The starting design was an antibody Fv modelled against a helical patch and neighbouring loops of an archaeal DUF4258 domain-containing protein.

Target sequence: MRDIHSLPILFTTHAAMALLERFKLDLDEAKHCIKTARIEKPIEKDGSIGILQSSSGIYKIRFVCTIKRNTPVIITAEECQ

Starting Fv: VH: QVQLVQSGAELKKPGSSVKVSCKASGYTFTDHSINWVKQAPGQGLEWIGRILGLNGITHYNQDFKDKATLTVDKSTNTAYMELSSLRSEDTAVYYCARNFSFTGFDWGQGTLVTVSS VL: DIQMTQSPSTLSASVGDRVTITCKASENINRFLSWYQQKPGKAPKLLIYGASSLYTGVPSRFSGSGSGTDFTLTISSLQPDDFATYYCGQRGYDPATFGQGTKVEVK

Backbone model:
């Protein structure tokens, strides 16, 4: 479960809203950011929290994610410190 | 191949309303925003707003918040823009456009809306 | 709102000329700048995204440069198909905004 980059990605409704509101990204663009993201915190098991860091060129983005039934789910996105 | 196909030209009287459609194909509609842009005759481009295909979340240019209403029908992969209380200054070509690669737009063919007595 | 200002407003040129169009943003937009070509009665066509990346199918005589607030579009050797109006635009900040356009016409 360490290579989130190779899996199909789902977004919660909250994550979709956060990406558009905070970063002006639609889900297609967010998926491109995730493909190049650095793993800050890997997901150790189903239900555990993982963290990815990436950029849209203007914003540095921290994706908060988990795995449910072997599918990565983006829970939210926040500005990276 | 990605396509945005807009509804045909409209001739309207002042005070009426119009609904312009933008049918998308060749991509996952729910993953993308559709933007709307106005170009009055001989004028530049003005962004009206955007709507996310997934759930209809909208963001408006404040200048258009009381003029335009954006909606989507994800069962038909179609975005709509309704213009209300039409006036002569609403005469323009209206474009739909999807986001391209963080900075750009891919445009539909445009819809001419003419408002005249 | 971020104001985008193009120069010049109109440019007369001959086939084979090197053409340069500038775009200034009122605030730093990093590299979040796009260029469009528009011909009469047609939709805008994306040429350059990310300030310098060439859109698929656009001839290599088109190039873009710049970052921050100052950007340029260059046509290295103007062709007959390049007589058109050109716009810069940004959508990294709401509202998305465009330059007023530059008409490139026959000298």
């Amino acid at each position: 479960m360490r290579d989130i980059h190779s899996l199909p990605i789902l977004f919660t409704t909250h994550a979709a809203m956060a990406l558009l509101e905070r970063f002006k990204l639609d889900l297609d663009e967010a998926k491109h950011c995730i493909k190049t993201a650095r793993i800050e915190k890997p997901i150790e098991k189903d239900g555990s929290i993982g963290i990815l860091q990436s950029s849209s060129g203007i914003y540095k983005i921290r994706f908060v994610c988990t795995i449910k039934r072997n599918t990565p789910v983006i829970i939210t996105a926040e500005e990276c410190q | 191949q990605v396509q945005l196909v807009q509804s045909g030209a409209e001739l309207k009287k002042p005070g009426s309303s119009v609904k312009v459609s933008c049918k998308a194909s060749g991509y996952t509609f729910t993953d993308h925003s559709i933007n709307w842009v106005k170009q009055a005759p001989g004028q530049g481009l003005e962004w009206i707003g955007r709507i996310l295909g997934l759930n209809g979340i909208t963001h408006y240019n404040q200048d258009f918040k009381d003029k335009a209403t954006l909606t989507v029908d994800k069962s038909t992969n179609t975005a709509y823009m309704e213009l209300s209380s039409l006036r002569s200054e609403d005469t323009a070509v209206y474009y739909c456009a999807r986001n391209f690669s963080f900075t750009g737009f891919d445009w539909g063919q445009g819809t001419l809306v003419t408002v005249s007595s | 709102d971020i104001q985008m200002t193009q120069s010049p407003s109109t440019l007369s040129a001959s086939v084979g000329d090197r053409v340069t169009i500038t775009c200034k943003a009122s605030e730093n937009i990093n590299r979040f700048l796009s260029w469009y070509q528009q011909k009469p009665g047609k939709a805008p066509k994306l040429l350059i995204y990310g300030a310098s990346s060439l859109y698929t199918g656009v001839p290599s005589r088109f190039s873009g440069s710049g970052s921050g607030t100052d950007f340029t579009l260059t046509i290295s050797s103007l062709q007959p198909d390049d007589f058109a109006t050109y716009y810069c635009g940004q959508r990294g900040y709401d509202p998305a905004t465009f330059g007023q356009g530059t008409k490139v016409e026959v000298k």

Numbering runs sequentially along each chain. Heavy-chain CDR-H1 lay along target D26, L27 and D28, CDR-H2 covered target M17 and L20, and CDR-H3 sat against target L25, E29 and C33. The light chain reached target K24, E29 and I58. All structures and binding effects here came from computation, not measurement.

Round one paired heavy-chain I57K and S101D. The isoleucine had rested on target M17 and L20, while the serine grazed target E29. The variant was predicted to engage the target far less tightly than the starting design, our first incumbent. No reliable pose emerged. Lysine on a greasy patch and aspartate beside a glutamate were both plausible culprits.

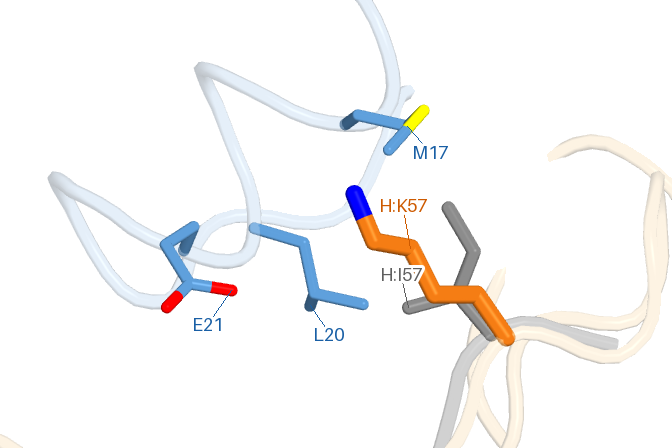
Heavy-chain I57K laid onto the earlier pose near target M17, L20 and E21, with the old side chain gray, the new one orange and target residues blue. Here and below, any dashes link polar atoms that lie close in one sampled model; only those that persist from model to model count as bonds in the text.

Round two made light-chain N30K and Y93F, at positions with no steady target contact. Predicted binding went up, and this became the incumbent. Light-chain K30 still made no lasting contact and F93 only brushed target K24, but light-chain R91 gained a hydrogen bond to that lysine's backbone and D94 a salt bridge to its side chain. The benefit may have been indirect, through a better-seated CDR-L3.

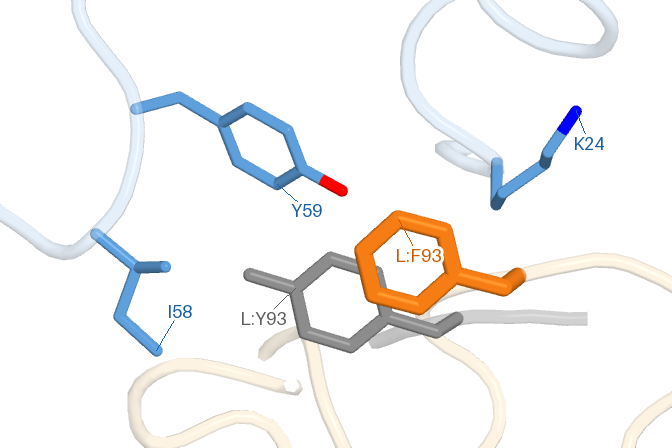
Light-chain Y93F with target K24, I58 and Y59.

Round three tried heavy-chain F102R, replacing a ring packed against target L25, E29 and C33. Computed affinity decreased sharply relative to the incumbent. The arginine reached instead for the backbone of target F23 and Y59, the pose shifted, and heavy-chain D31 lost its hold on target D28. A flexible, charged side chain was probably a poor filler for this largely nonpolar site.

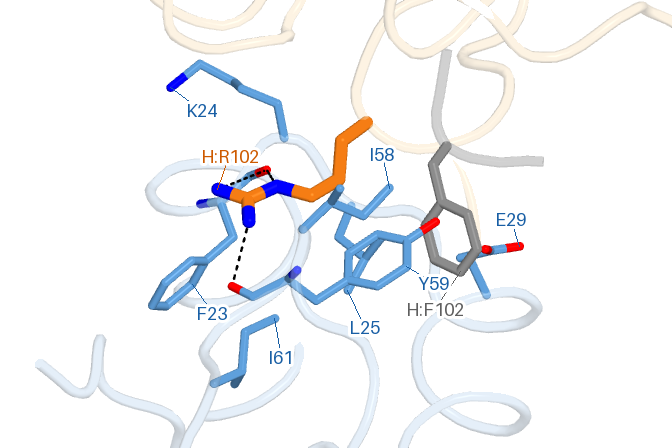
Heavy-chain F102R with target F23, L25, E29 and Y59.

In round four, light-chain F93L replaced the ring that brushed target K24. The model had this binder engaging less tightly than the incumbent. The leucine just reached target Y59, and heavy-chain N99 lost its contacts with target D26 and E29. The ring may have helped support the neighbouring loops.

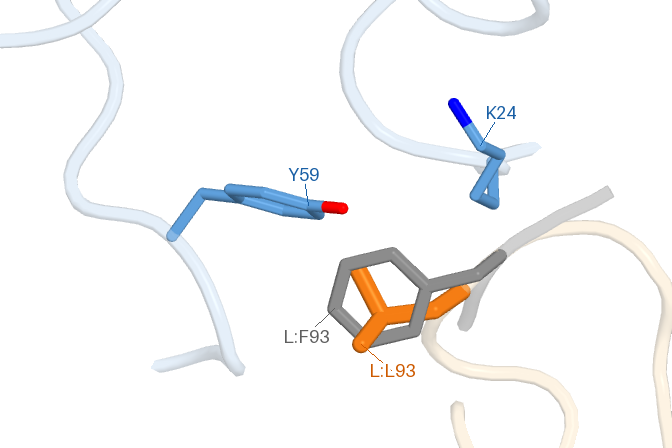
Light-chain F93L with target K24 and Y59.

Round five combined heavy-chain L52Y and light-chain R91K. The leucine had touched target L20 and L27; the arginine had bonded to target E29 and the backbone of target K24. Predicted binding went down. In a shifted pose, the tyrosine traded target L27 for D26, while the lysine kept the salt bridge but lost the backbone bond. Either extra bulk or the loss of arginine's multiple hydrogen-bond donors could have been responsible.

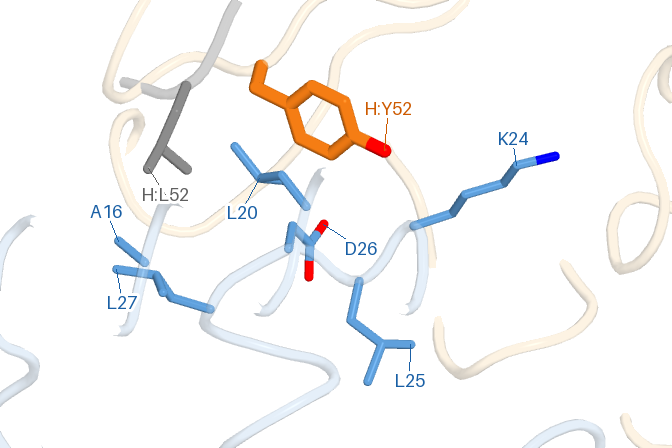
Heavy-chain L52Y with target L20, D26 and L27.

Round six brought heavy-chain F100Y and F102W. The first phenylalanine had only skimmed target E29, whereas the second nestled against target L25, E29 and C33. Modelled affinity fell far below the incumbent's. The tyrosine remained peripheral, but the tryptophan hardly touched those three residues and lost the backbone hydrogen bond to target E29. That suggested an oversized ring, though the pair was not separated.

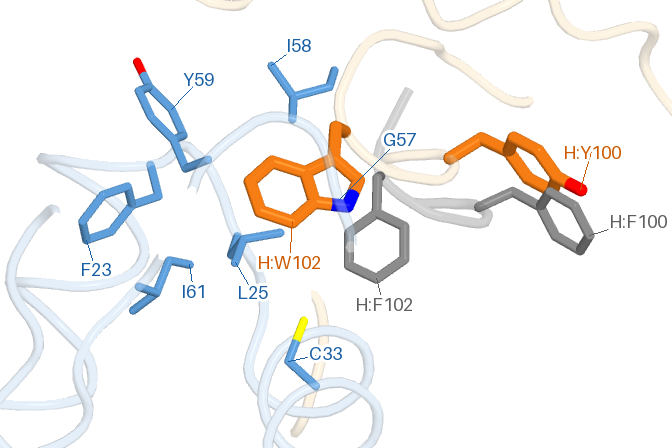
Heavy-chain F102W and F100Y with target L25, C33 and Y59.

Round seven tested heavy-chain H32Y, where the histidine leaned on target D28. This binder was expected to hold the target less tightly than the incumbent. The tyrosine added a hydrogen bond to target D28, but heavy-chain N99 let go of target E29 and bonded to target D26 instead. The new bond apparently did not pay for the rearrangement.

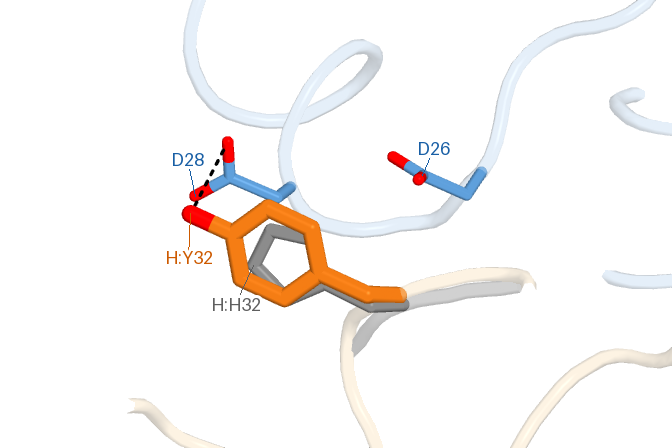
Heavy-chain H32Y with target D26 and D28.

Round eight made light-chain G92T at a glycine in faint contact with target K24. Predicted binding dropped. The threonine added no real contact, while the salt bridge from light-chain D94 to target K24 and the bond from heavy-chain N99 to target E29 both disappeared. A branched side chain may have disturbed a loop shape that glycine allowed.

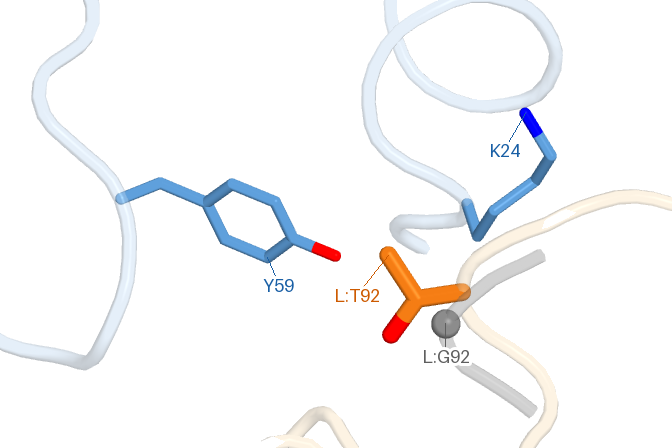
Light-chain G92T with target K24 and Y59.

In round nine, heavy-chain S33A changed a residue whose backbone hydrogen-bonded to target D26. Computed affinity increased, making this the incumbent. Alanine kept that bond, which needed no hydroxyl. Nothing else changed in the contacts, so they did not explain the gain.

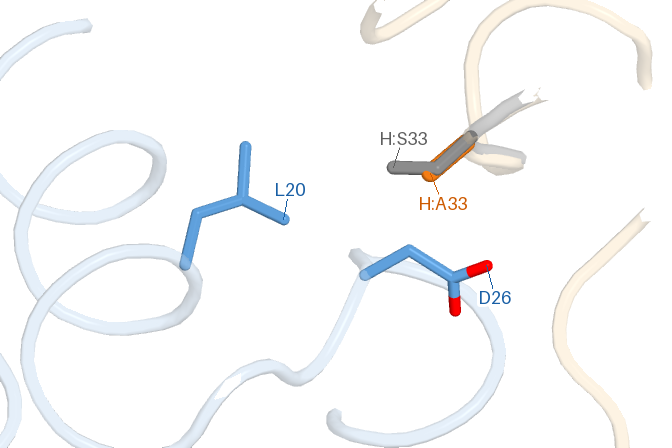
Heavy-chain S33A with target L20 and D26.

Round ten combined heavy-chain D31T and A33P with light-chain G92K and D94Y. The heavy-chain aspartate had bonded to the backbone of target L27 and D28 and paired with target K31, and the alanine had bonded to target D26. The light-chain glycine had grazed target K24, with which the light-chain aspartate formed a salt bridge. The variant was predicted to engage far less tightly than the incumbent, and had no trustworthy pose. Proline lacks a backbone NH to donate, and two salt-bridging residues were gone, so several causes were possible.

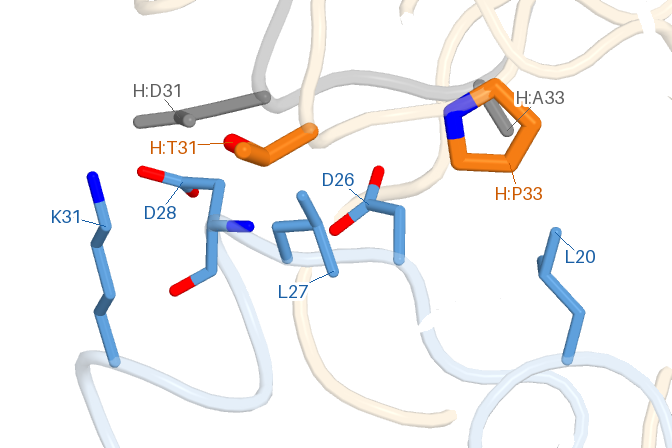
Heavy-chain D31T and A33P laid onto the earlier pose near target D26, L27, D28 and K31.

Round eleven introduced heavy-chain D31N, I57L and S101H, plus light-chain F32W. In order, the old residues had touched target L27, D28 and K31; A16, M17 and L20; E29, faintly; and I58 and Y59. Predicted binding stayed about level, and the incumbent remained. The asparagine kept the backbone bonds, losing both the salt bridge to target K31 and a close like-charge approach to target D28, changes that may have cancelled. The other three retained much the same partners.

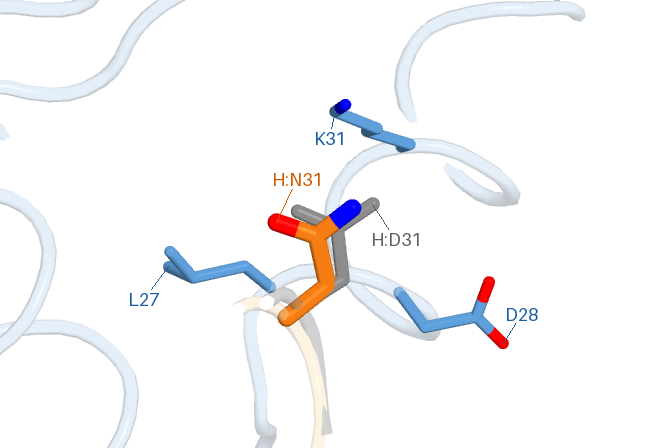
Heavy-chain D31N with target L27, D28 and K31.

Round twelve made heavy-chain R50P, F100Y and S101N, with light-chain F32M. The arginine had sat near the equally positive target K24, the next two had skimmed target E29, and the light-chain ring had covered target I58 and Y59. Modelled affinity rose, and all four were carried into a new incumbent. The proline packed against target L20, the methionine kept target I58, and the other two stayed peripheral. Light-chain F93 now reached target I58, and light-chain G92 made a backbone bond to target Y59. Relief of charge repulsion was an appealing explanation, but no substitution was tested alone.

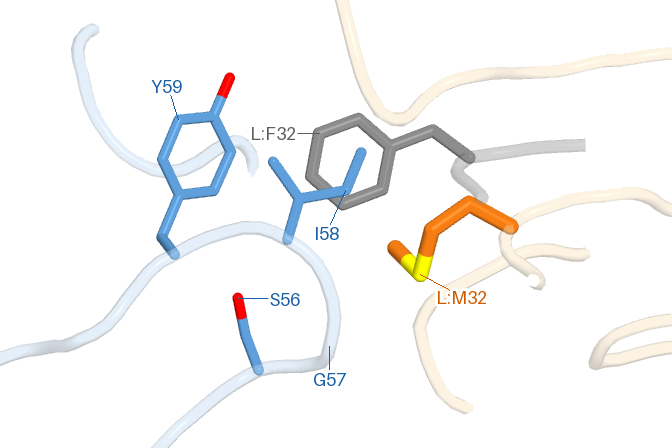
Light-chain F32M with target S56, G57, I58 and Y59.

Round thirteen tried heavy-chain L52K, I57L and F102K with light-chain F93K. These positions had packed, respectively, against target D26 and L27; A16 and M17; L25, E29, H32, C33 and S56; and I58. The binder was predicted to engage much less tightly than the incumbent. No dependable pose was found, plausibly because three hydrophobic contact residues had become charged.

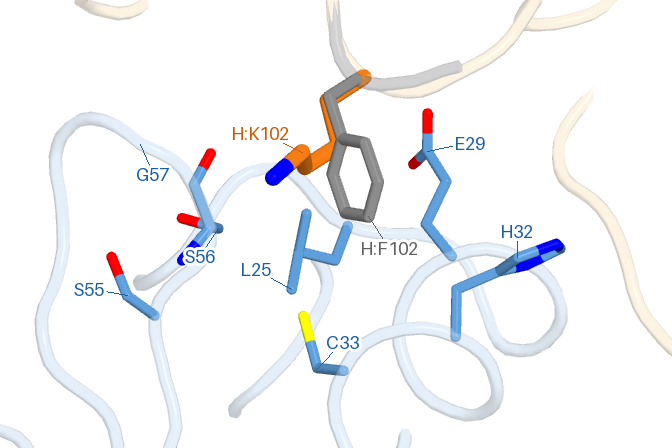
Heavy-chain F102K laid onto the earlier pose near target L25, E29, H32 and C33.

Round fourteen took heavy-chain I57L alone, at the contact with target A16 and M17. Predicted binding essentially stayed put, and the incumbent kept its isoleucine. Leucine held both partners and added target T13, suggesting that either aliphatic shape suited this surface.

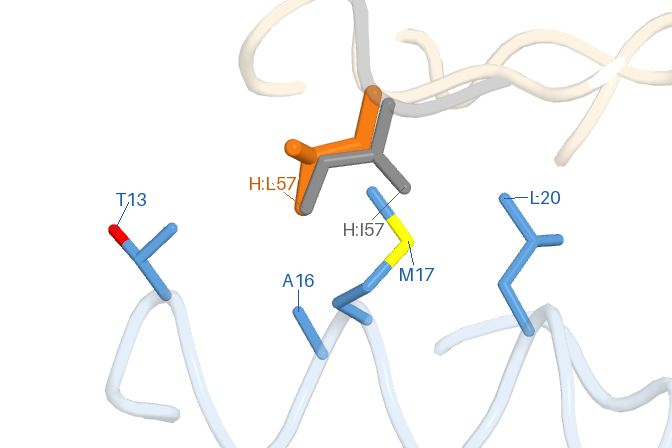
Heavy-chain I57L with target T13, A16, M17 and L20.

Round fifteen combined heavy-chain D31K, Y100F and F102E with light-chain F93D. The aspartate had paired with target K31, the tyrosine had skimmed target E29, and the two phenylalanines had packed around target L25 and C33 and against target I58, respectively. Computed affinity decreased steeply relative to the incumbent, with no credible pose. Lysine facing target K31, glutamate beside target E29 and aspartate against target I58 could each have contributed.

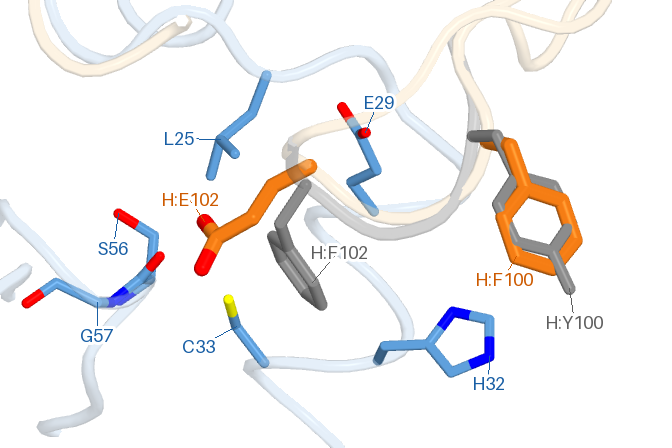
Heavy-chain F102E and Y100F laid onto the earlier pose near target L25, E29, H32 and C33.

The best design was therefore the one from round twelve, carrying heavy-chain S33A, R50P, F100Y and S101N and light-chain N30K, F32M and Y93F. Its interface was modelled with confidence, and its predicted binding was far better than that of the starting design.

Final Fv: VH: QVQLVQSGAELKKPGSSVKVSCKASGYTFTDHAINWVKQAPGQGLEWIGPILGLNGITHYNQDFKDKATLTVDKSTNTAYMELSSLRSEDTAVYYCARNYNFTGFDWGQGTLVTVSS VL: DIQMTQSPSTLSASVGDRVTITCKASENIKRMLSWYQQKPGKAPKLLIYGASSLYTGVPSRFSGSGSGTDFTLTISSLQPDDFATYYCGQRGFDPATFGQGTKVEVK

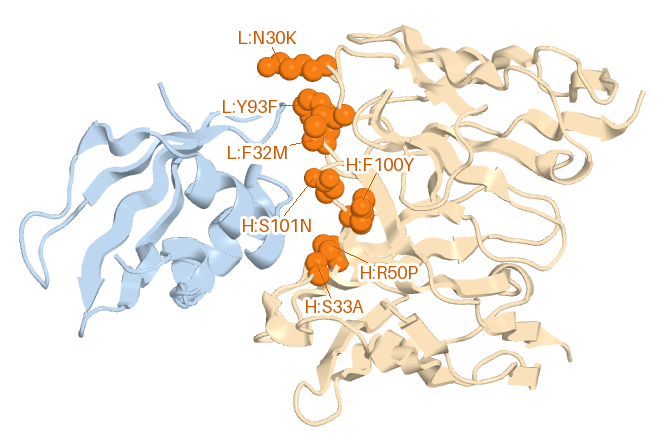
The final complex, with the target pale blue, the binder pale orange and side chains that differ from the start as orange spheres.

For this target, the predictions favored phenylalanine at heavy-chain 102, against target L25, E29 and C33; every variant replacing it fared far worse, though only arginine was tried alone. They favored nonpolar side chains at heavy-chain 50, 52, 54 and 57 over target A16, M17, L20 and L27, and at light-chain 32 and 93 beside target I58.

The preferred polar contacts were backbone bonds from heavy-chain 31 and 33 to target D26 through D28, with aspartate or asparagine at 31 and alanine at 33. The best model also held target E29 with heavy-chain N99 and light-chain R91, paired target K24 with light-chain D94, and kept glycine at light-chain 92. The predictions argued against charges on the hydrophobic contacts, larger rings at heavy-chain 32, 52 or 102, and new hydrogen bonds that came at the cost of the grip on target E29.